# Changing a nanobody against a PadR family regulator

The target was a PadR family transcriptional regulator from Halobacteria, possibly one domain of it: MATFTGFQRDQLMVIAGLDNPSGQALKEDLEKEYDSEINHGRLYPNLDTLVYSGFVEKGTIDRRTNSHQITEEGRSALTDHLEWEQQYF

The starting binder was a 126-residue nanobody: EVQLVESGGGLVQPGGSLRLSCAASGRFAKYFNMAWFRQAPGQEREFVAGITASGRRTLYADSVRGRFTNSRDNSKNTLYLQMNSLRAEDTAVYYCAADLSFLSGRNKRATDVHYWGQGTLVTVSS

The predicted pose of the binder on its target:
């Protein structure tokens, strides 16, 4: 059973759509969707939780910048959540 | 929730062209992979063309390769299908589709789709 917060769900969706983004790229896209700033204290602990849970895997874009890839487990969990939501419409 | 609205269908002669549009709305709609399916009477919906959320990868059914071009404009959250060299066999209701796991494999089936539009009819007849 996949469990994540609404904010973590949104992170997963953006990560899947941006194709291996950096944390900064994720932050910028989420800020556009929310039309508000998202501080580091909200962004990175939630992202770390997704990594710890096995839904996101860290990689490297360059020596100073990590990439973030949705895992197959993360994609499955997100898909299951969307299917669960649809039954109530 | 993602909502999809197709437009651009109509009656066209064989050899003609049509351009279909699918307006996507909803929070985070631009992060979904999108595709066109079609359904002729008495048949299952079949995959026509797909495009990733980024727009960097496209996939086409063999029956339309070289004739149809799939594209998207993420600034307008709109998916397009340019259909050229139309044949009678292309007559169908065309559906816009959106999904997160869509296009991870080569073949996409209708059962893999989370969101559907209501469809737009394309009739190719002389």
């Amino acid at each position: 059973m996949a469990t994540f917060t609404g904010f973590q769900r949104d992170q997963l969706m953006v990560i899947a759509g941006l194709d291996n983004p950096s944390g900064q790229a994720l932050k910028e896209d989420l800020e556009k969707e929310y039309d508000s700033e998202i501080n580091h204290g909200r962004l990175y602990p939630n992202l770390d939780t997704l990594v710890y849970s096995g839904f996101v895997e860290k990689g490297t874009i360059d020596r100073r910048t990590n990439s973030h890839q949705i895992t197959e487990e993360g994609r499955s969990a997100l898909t299951d959540h969307l299917e669960w939501e649809q039954q109530y419409f | 929730e993602v909502q999809l609205v197709e437009s651009g269908g109509g009656l066209v002669q064989p050899g003609g062209s049509l351009r279909l549009s699918c307006a996507a709305s909803g929070r985070f709609a631009k992060y979904f992979n999108m595709a066109w399916f079609r359904q002729a009477p008495g048949q299952e919906r079949e995959f026509v063309a797909g495009i990733t959320a980024s727009g960097r990868r496209t996939l086409y059914a063999d029956s339309v390769r070289g004739r149809f071009t799939n594209s998207r404009d993420n600034s307008k959250n709109t998916l397009y299908l340019q259909m050229n060299s139309l044949r009678a066999e292309d007559t169908a209701v065309y559906y816009c589709a959106a999904d997160l796991s869509f296009l991870s494999g080569r073949n996409k089936r209708a059962t893999d789709v989370h969101y559907w539009g209501q469809g737009t009819l394309v009739t190719v007849s002389s």

The site was mostly helical. In one area, the binder's CDR1 met target Met13, Val14 and Leu30, among the acidic Asp10, Asp29 and Glu33. In another, CDR3 lay along the target helix bearing Arg75, Leu78, Thr79, Leu82 and Gln86. Numbering is sequential along each chain, without an antibody scheme.

All structures and binding outcomes here were computed by a model, and none was measured. Each candidate was compared with the parent sequence, meaning the best design so far. Changes always refer to the binder.

## 1. F28I/Y31F

In CDR1, Phe28 packed against target Asp10, Met13, Val14, Leu30 and Glu33. Tyr31 lay against target Met13, Val14, Gly17, Leu18, Asp29 and Glu33, hydrogen-bonding to Asp29. The candidate scored below the parent sequence, and the model could not place it reliably. Losing either the ring at 28 or the hydroxyl at 31 could have been responsible.

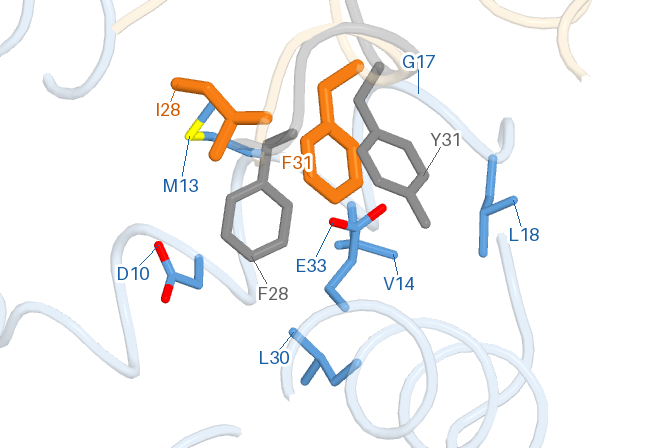
F28I/Y31F overlaid on the parent pose near target Met13, Val14 and Glu33, with old side chains gray, new ones orange and target residues blue. Each close-up shows one of several predicted models, with close polar atoms joined by dashes; only those that persist from model to model count as bonds in the text.

## 2. R27H/Y31W

Binder Arg27 rested on target Tyr34, while Tyr31 bonded to target Asp29. Predicted affinity decreased, and no dependable pose emerged. Tryptophan is bulkier and lacks the hydroxyl, but the loss of positive charge at 27 may also have mattered.

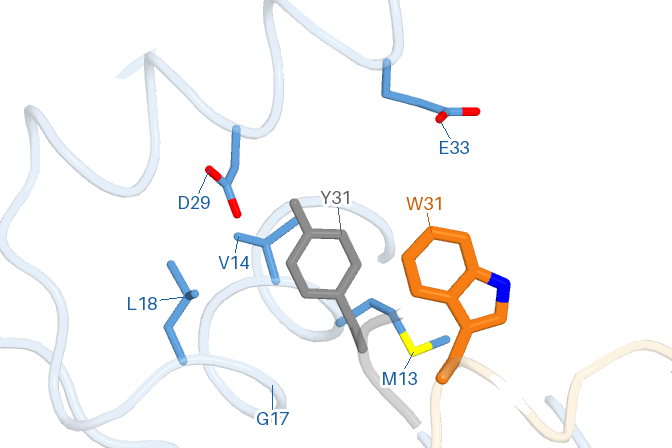
Y31W beside target Val14, Gly17, Leu18 and Asp29.

## 3. Y31L/S101G

This pair replaced the well-packed Tyr31 and CDR3's Ser101, which only grazed target Arg75 and Thr79. It was inferior by the score, with an uncertain pose. Leucine offers neither a ring nor a hydrogen bond to target Asp29, a plausible though unisolated cause.

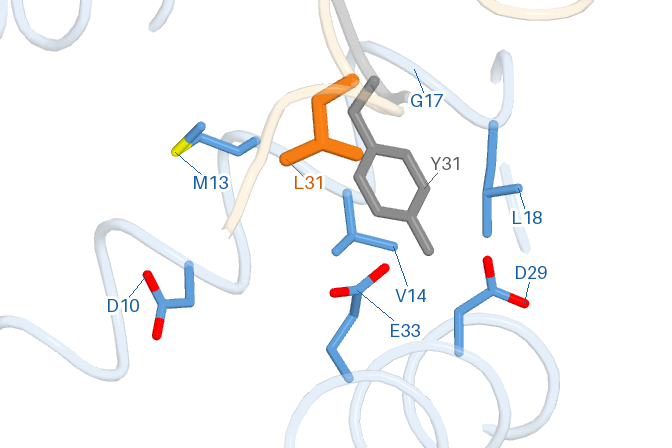
Y31L overlaid on the parent pose near target Val14, Leu18 and Asp29.

## 4. K30R/S101G

CDR1's Lys30 brushed target Asp29 and Glu33, and Ser101 was similarly peripheral. Predicted affinity increased, and this became the parent sequence. Arg30 lightly touched target Gly17 and Asp29, while Gly101 grazed Arg75. Such faint contacts did not explain the gain, and neither change could be credited alone.

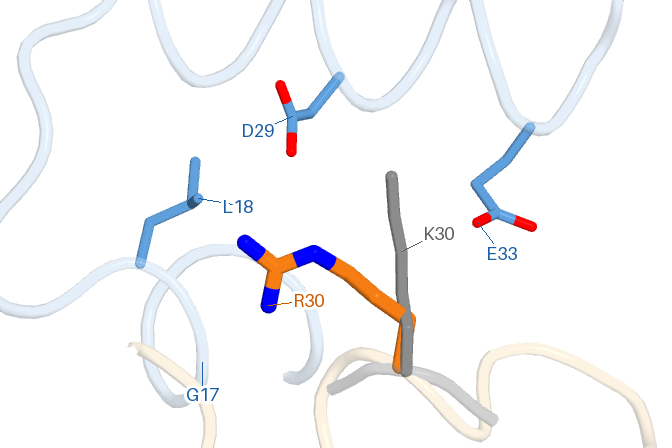
K30R near target Gly17, Asp29 and Glu33.

## 5. Y31N

Tyr31 still lay against target Val14, Gly17 and Leu18 and bonded to Asp29. With this single change, predicted affinity fell sharply and the pose became unreliable. Asparagine can form hydrogen bonds, but it was probably too short to reach that aspartate or replace the ring's packing.

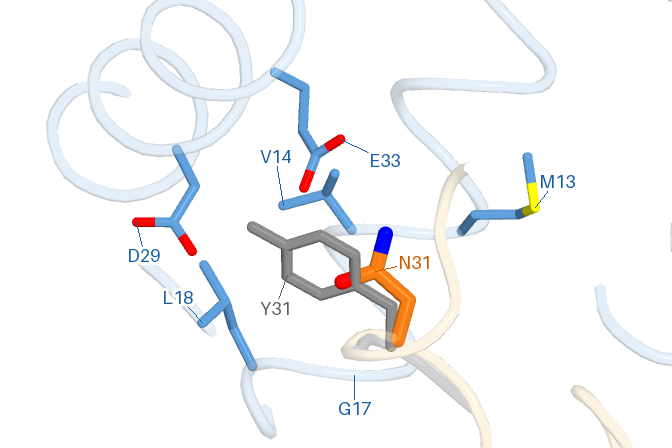
Y31N overlaid on the parent pose near target Val14, Leu18 and Asp29.

## 6. G101P

Gly101 made only glancing contact with target Arg75. The candidate scored far below the parent sequence and had no trustworthy pose. The contacts offered no explanation, although proline restricts the backbone and may have disturbed this particular version of CDR3.

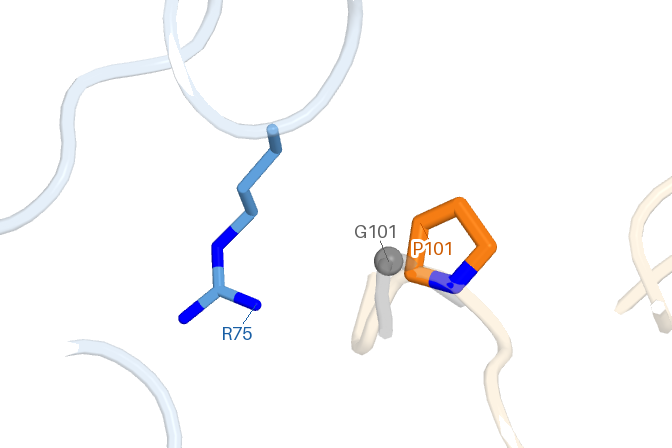
G101P overlaid on the parent pose beside target Arg75.

## 7. H114Q

Late in CDR3, His114 packed against target Leu82 and Glu83. By the model, the glutamine version was much less likely to bind, and its placement was uncertain. A flexible, polar amide may have been a poor partner for the leucine's nonpolar surface.

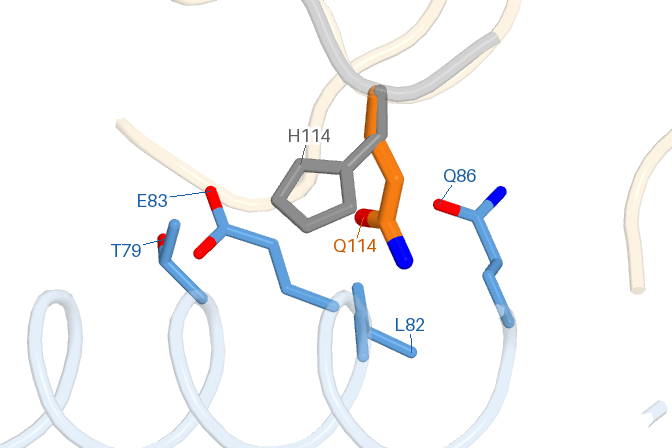
H114Q overlaid on the parent pose near target Leu82, Glu83 and Gln86.

## 8. R30H/F32V

Arg30 skimmed target Gly17 and Asp29, whereas Phe32 rested on target Met13 and Leu82. Predicted affinity was far lower, with no convincing pose. Valine was probably too small to span those two hydrophobic residues, though losing the charge at 30 could have contributed.

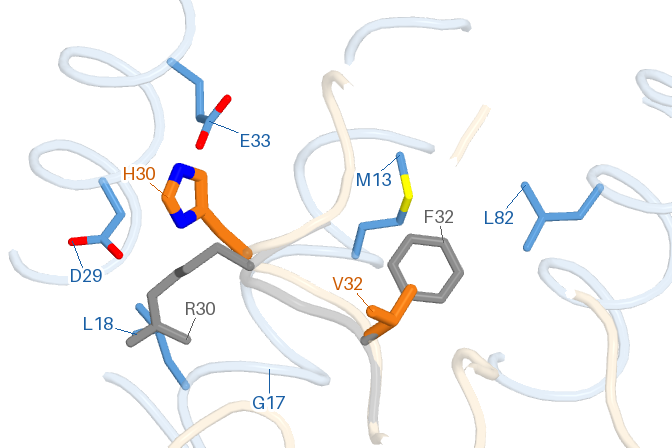
R30H/F32V overlaid on the parent pose near target Met13, Asp29 and Leu82.

## 9. S54R

In CDR2, Ser54 sat at the interface's edge, just touching target Gly17 and Asp19. The candidate was inferior by the score and could not be positioned with confidence. Despite the nearby negative charge, arginine may have been too bulky here.

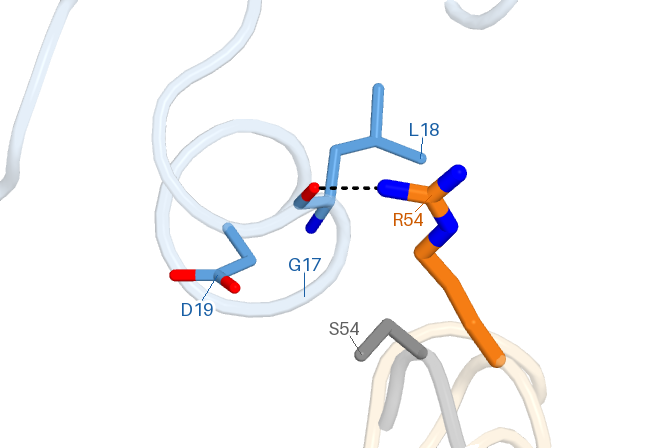
S54R near target Gly17, Leu18 and Asp19.

## 10. H114V

His114 lay against target Leu82 and Glu83. Predicted affinity was higher with valine, which was carried forward. Val114 packed on Leu82 and made a backbone hydrogen bond to target Gln86, so a compact nonpolar side chain seemed to suit this helix. Elsewhere, binder Arg27 no longer sat near the like charge of target Arg9, and binder Ser104 lost its packing on target Arg75.

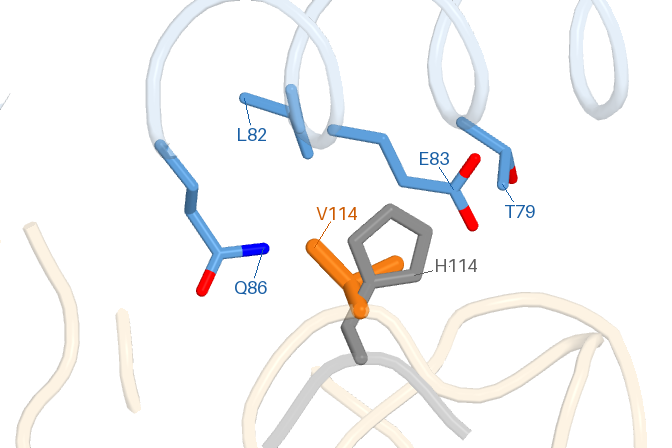
H114V beside target Thr79, Leu82 and Gln86.

## 11. D99A/F102L

Neither Asp99 nor Phe102, both in CDR3, touched the target consistently. The pair scored above the parent sequence and replaced it. The new residues made no steady contact either, while binder Arg27 left target Tyr34 and returned near Arg9. The contacts did not account for the gain, which might have come from the loop's shape or charge.

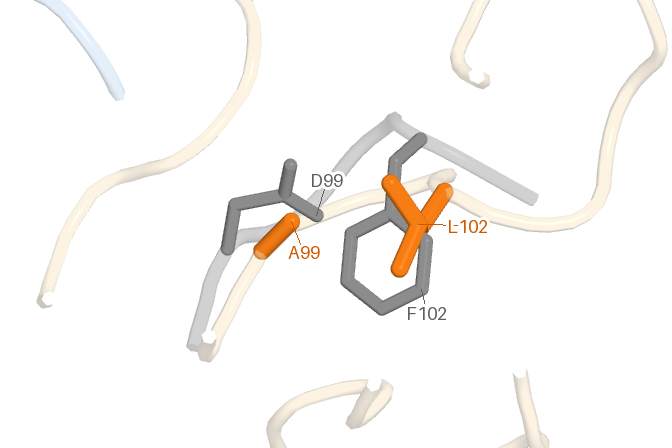
D99A/F102L, with no target residue close enough to be drawn.

## 12. Y31N/V113I

Tyr31 held its usual place by target Asp29, and CDR3's Val113 grazed target Glu83. Predicted affinity decreased steeply, leaving no reliable pose. Y31N alone had done much the same in candidate 5, making the missing tyrosine the likely cause.

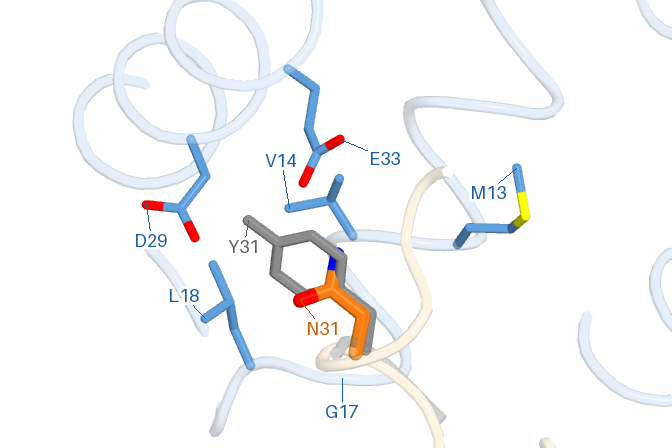
Y31N overlaid on the parent pose near target Gly17, Leu18 and Asp29.

## 13. F28Y/R56Y

Phe28 packed among target Asp10, Met13, Val14, Leu30 and Glu33, while CDR2's Arg56 had no steady partner. This candidate was far inferior by the score. Tyr28 gained a hydrogen bond to Asp10 but lost Leu30, and Tyr56 made no lasting contact. The hydroxyl may have shifted the ring unfavorably, though the change at 56 could not be excluded.

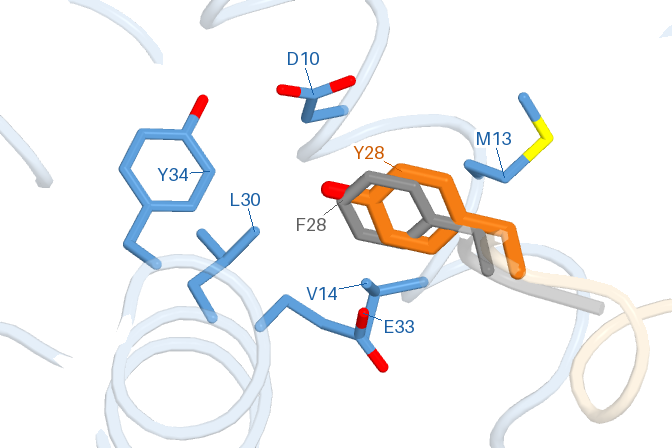
F28Y among target Asp10, Met13, Val14 and Leu30.

## 14. F28Y/T111Y

Here the same Phe28 was changed along with CDR3's Thr111, which brushed target Glu83. The model rated the candidate much less likely to bind. Tyr28 again bonded to target Asp10 and lost Leu30, while Tyr111 found no steady partner. Two similar results implicated F28Y without isolating it: an added hydrogen bond need not repay the cost of burying a polar group.

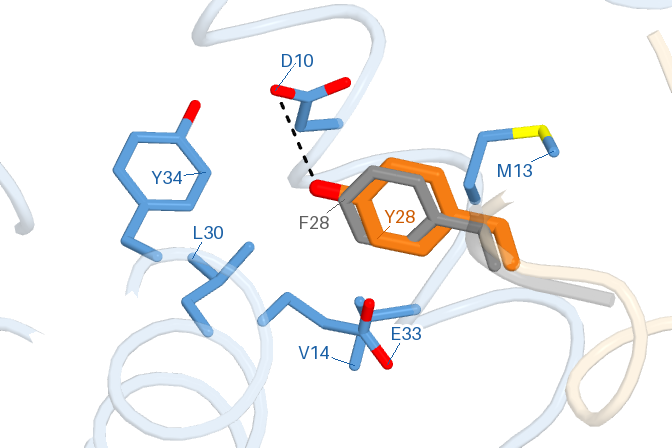
F28Y near target Asp10, Leu30 and Glu33.

## 15. L100V

CDR3's Leu100 packed against target Leu78. The valine version was superior by the score and became the parent sequence. Val100 contacted both Arg75 and Leu78 of the target, and binder Tyr31 regained packing on target Met13. The shorter side chain may have let both loops settle more closely.

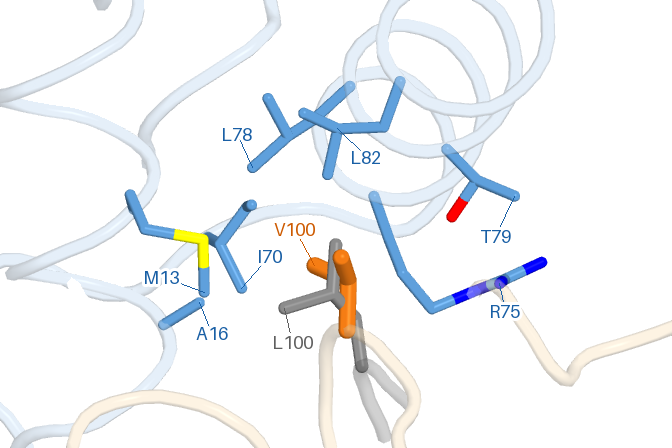
L100V near target Met13, Arg75, Leu78 and Leu82.

## 16. F32I

Phe32 bridged target Met13 and Leu82. Predicted affinity dropped greatly. Ile32 kept Met13 but lost Leu82, and binder Tyr31 also lost Met13, although binder Phe28 picked up target Leu30. Hydrophobicity alone was apparently insufficient, and the ring's reach was probably needed to join the two target helices.

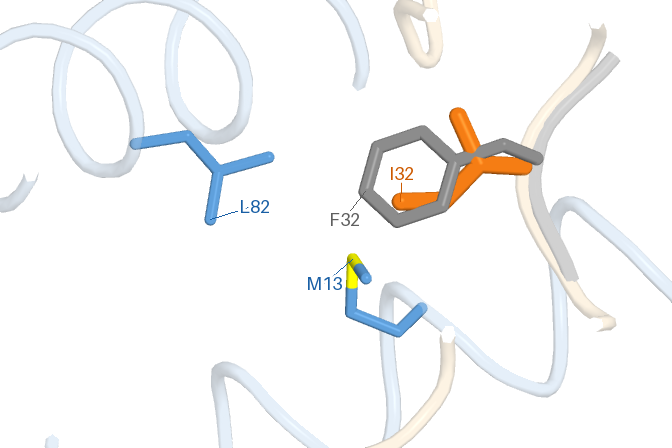
F32I near target Met13 and Leu82.

## 17. G101R

Gly101 lightly touched target Ala16 and Arg75. Arginine scored below the parent sequence. It formed a salt bridge with target Glu72 and packed on Arg75, to which binder Val100 gained a backbone hydrogen bond, but binder Val114 lost target Thr79. An exposed salt bridge may have been worth too little to offset that loss and a positive charge beside Arg75.

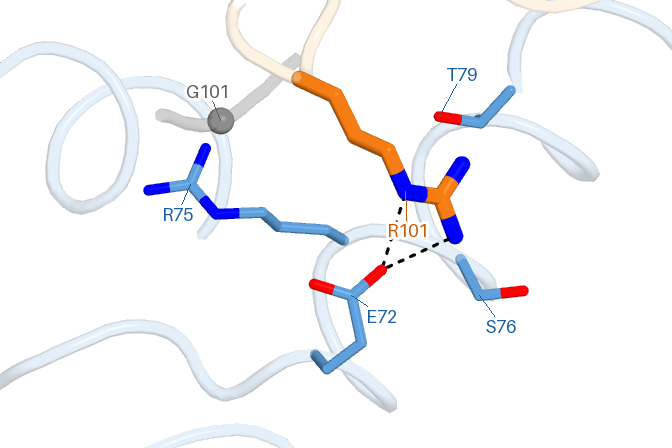
G101R near target Glu72, Arg75 and Thr79.

## 18. G101P/R106A

Gly101 grazed target Ala16 and Arg75, and CDR3's Arg106 just reached target Glu72. Predicted affinity was essentially unchanged, so the parent sequence stayed. Pro101 packed on Ala16, Ala106 had no steady contact, and binder Val114 lost target Thr79. Proline was tolerated here, unlike in candidate 6, perhaps because of R106A or the intervening CDR3 changes.

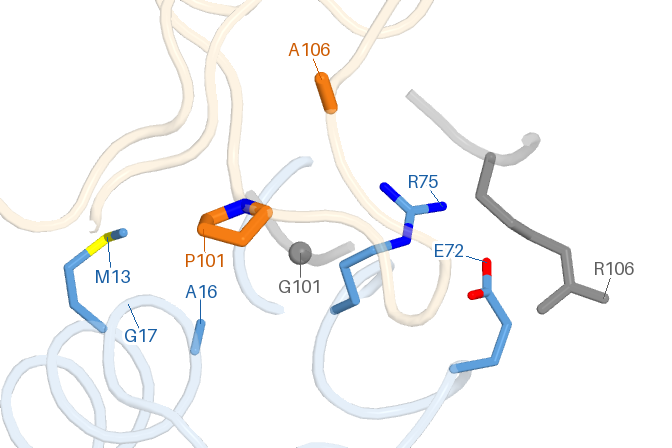
G101P/R106A near target Ala16, Glu72 and Arg75.

## The best design and what the target wants

Candidate 15 was best overall, carrying K30R/D99A/L100V/S101G/F102L/H114V: EVQLVESGGGLVQPGGSLRLSCAASGRFARYFNMAWFRQAPGQEREFVAGITASGRRTLYADSVRGRFTNSRDNSKNTLYLQMNSLRAEDTAVYYCAAAVGLLSGRNKRATDVVYWGQGTLVTVSS

Its predicted affinity was far higher than the start's, and its interface was modelled with confidence.

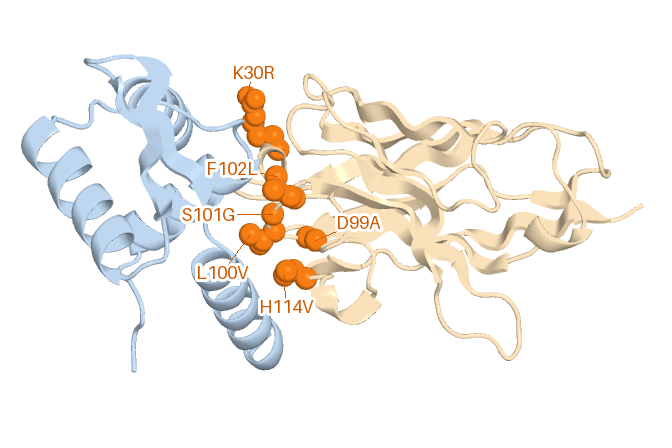
The final complex, with the target pale blue, the binder pale orange and side chains that differ from the start as orange spheres.

The predictions favored three aromatic residues in CDR1: Phe28 against target Met13 and Val14, Tyr31 over target Gly17 and Leu18 with a hydrogen bond to Asp29, and Phe32 spanning target Met13 and Leu82. Every candidate that altered one scored lower, though only positions 31 and 32 were tested singly.

In CDR3, they favored compact hydrophobic side chains: Val100 against target Arg75 and Leu78, and Val114 against target Thr79 and Leu82, with its backbone bonded to Gln86. Around this core, binder Ala53 packed on target Gly17 and binder Tyr115 on target Gln86. Binder Arg27 and Arg56 formed salt bridges with target Asp10 and Asp19, respectively, although their separate worth was untested.

The predictions argued against shrinking the rings at 31 and 32, placing glutamine at 114, adding arginine at 54 or 101, and probably adding a hydroxyl at 28. On this target, they tended to reward close packing more than extra polar contacts.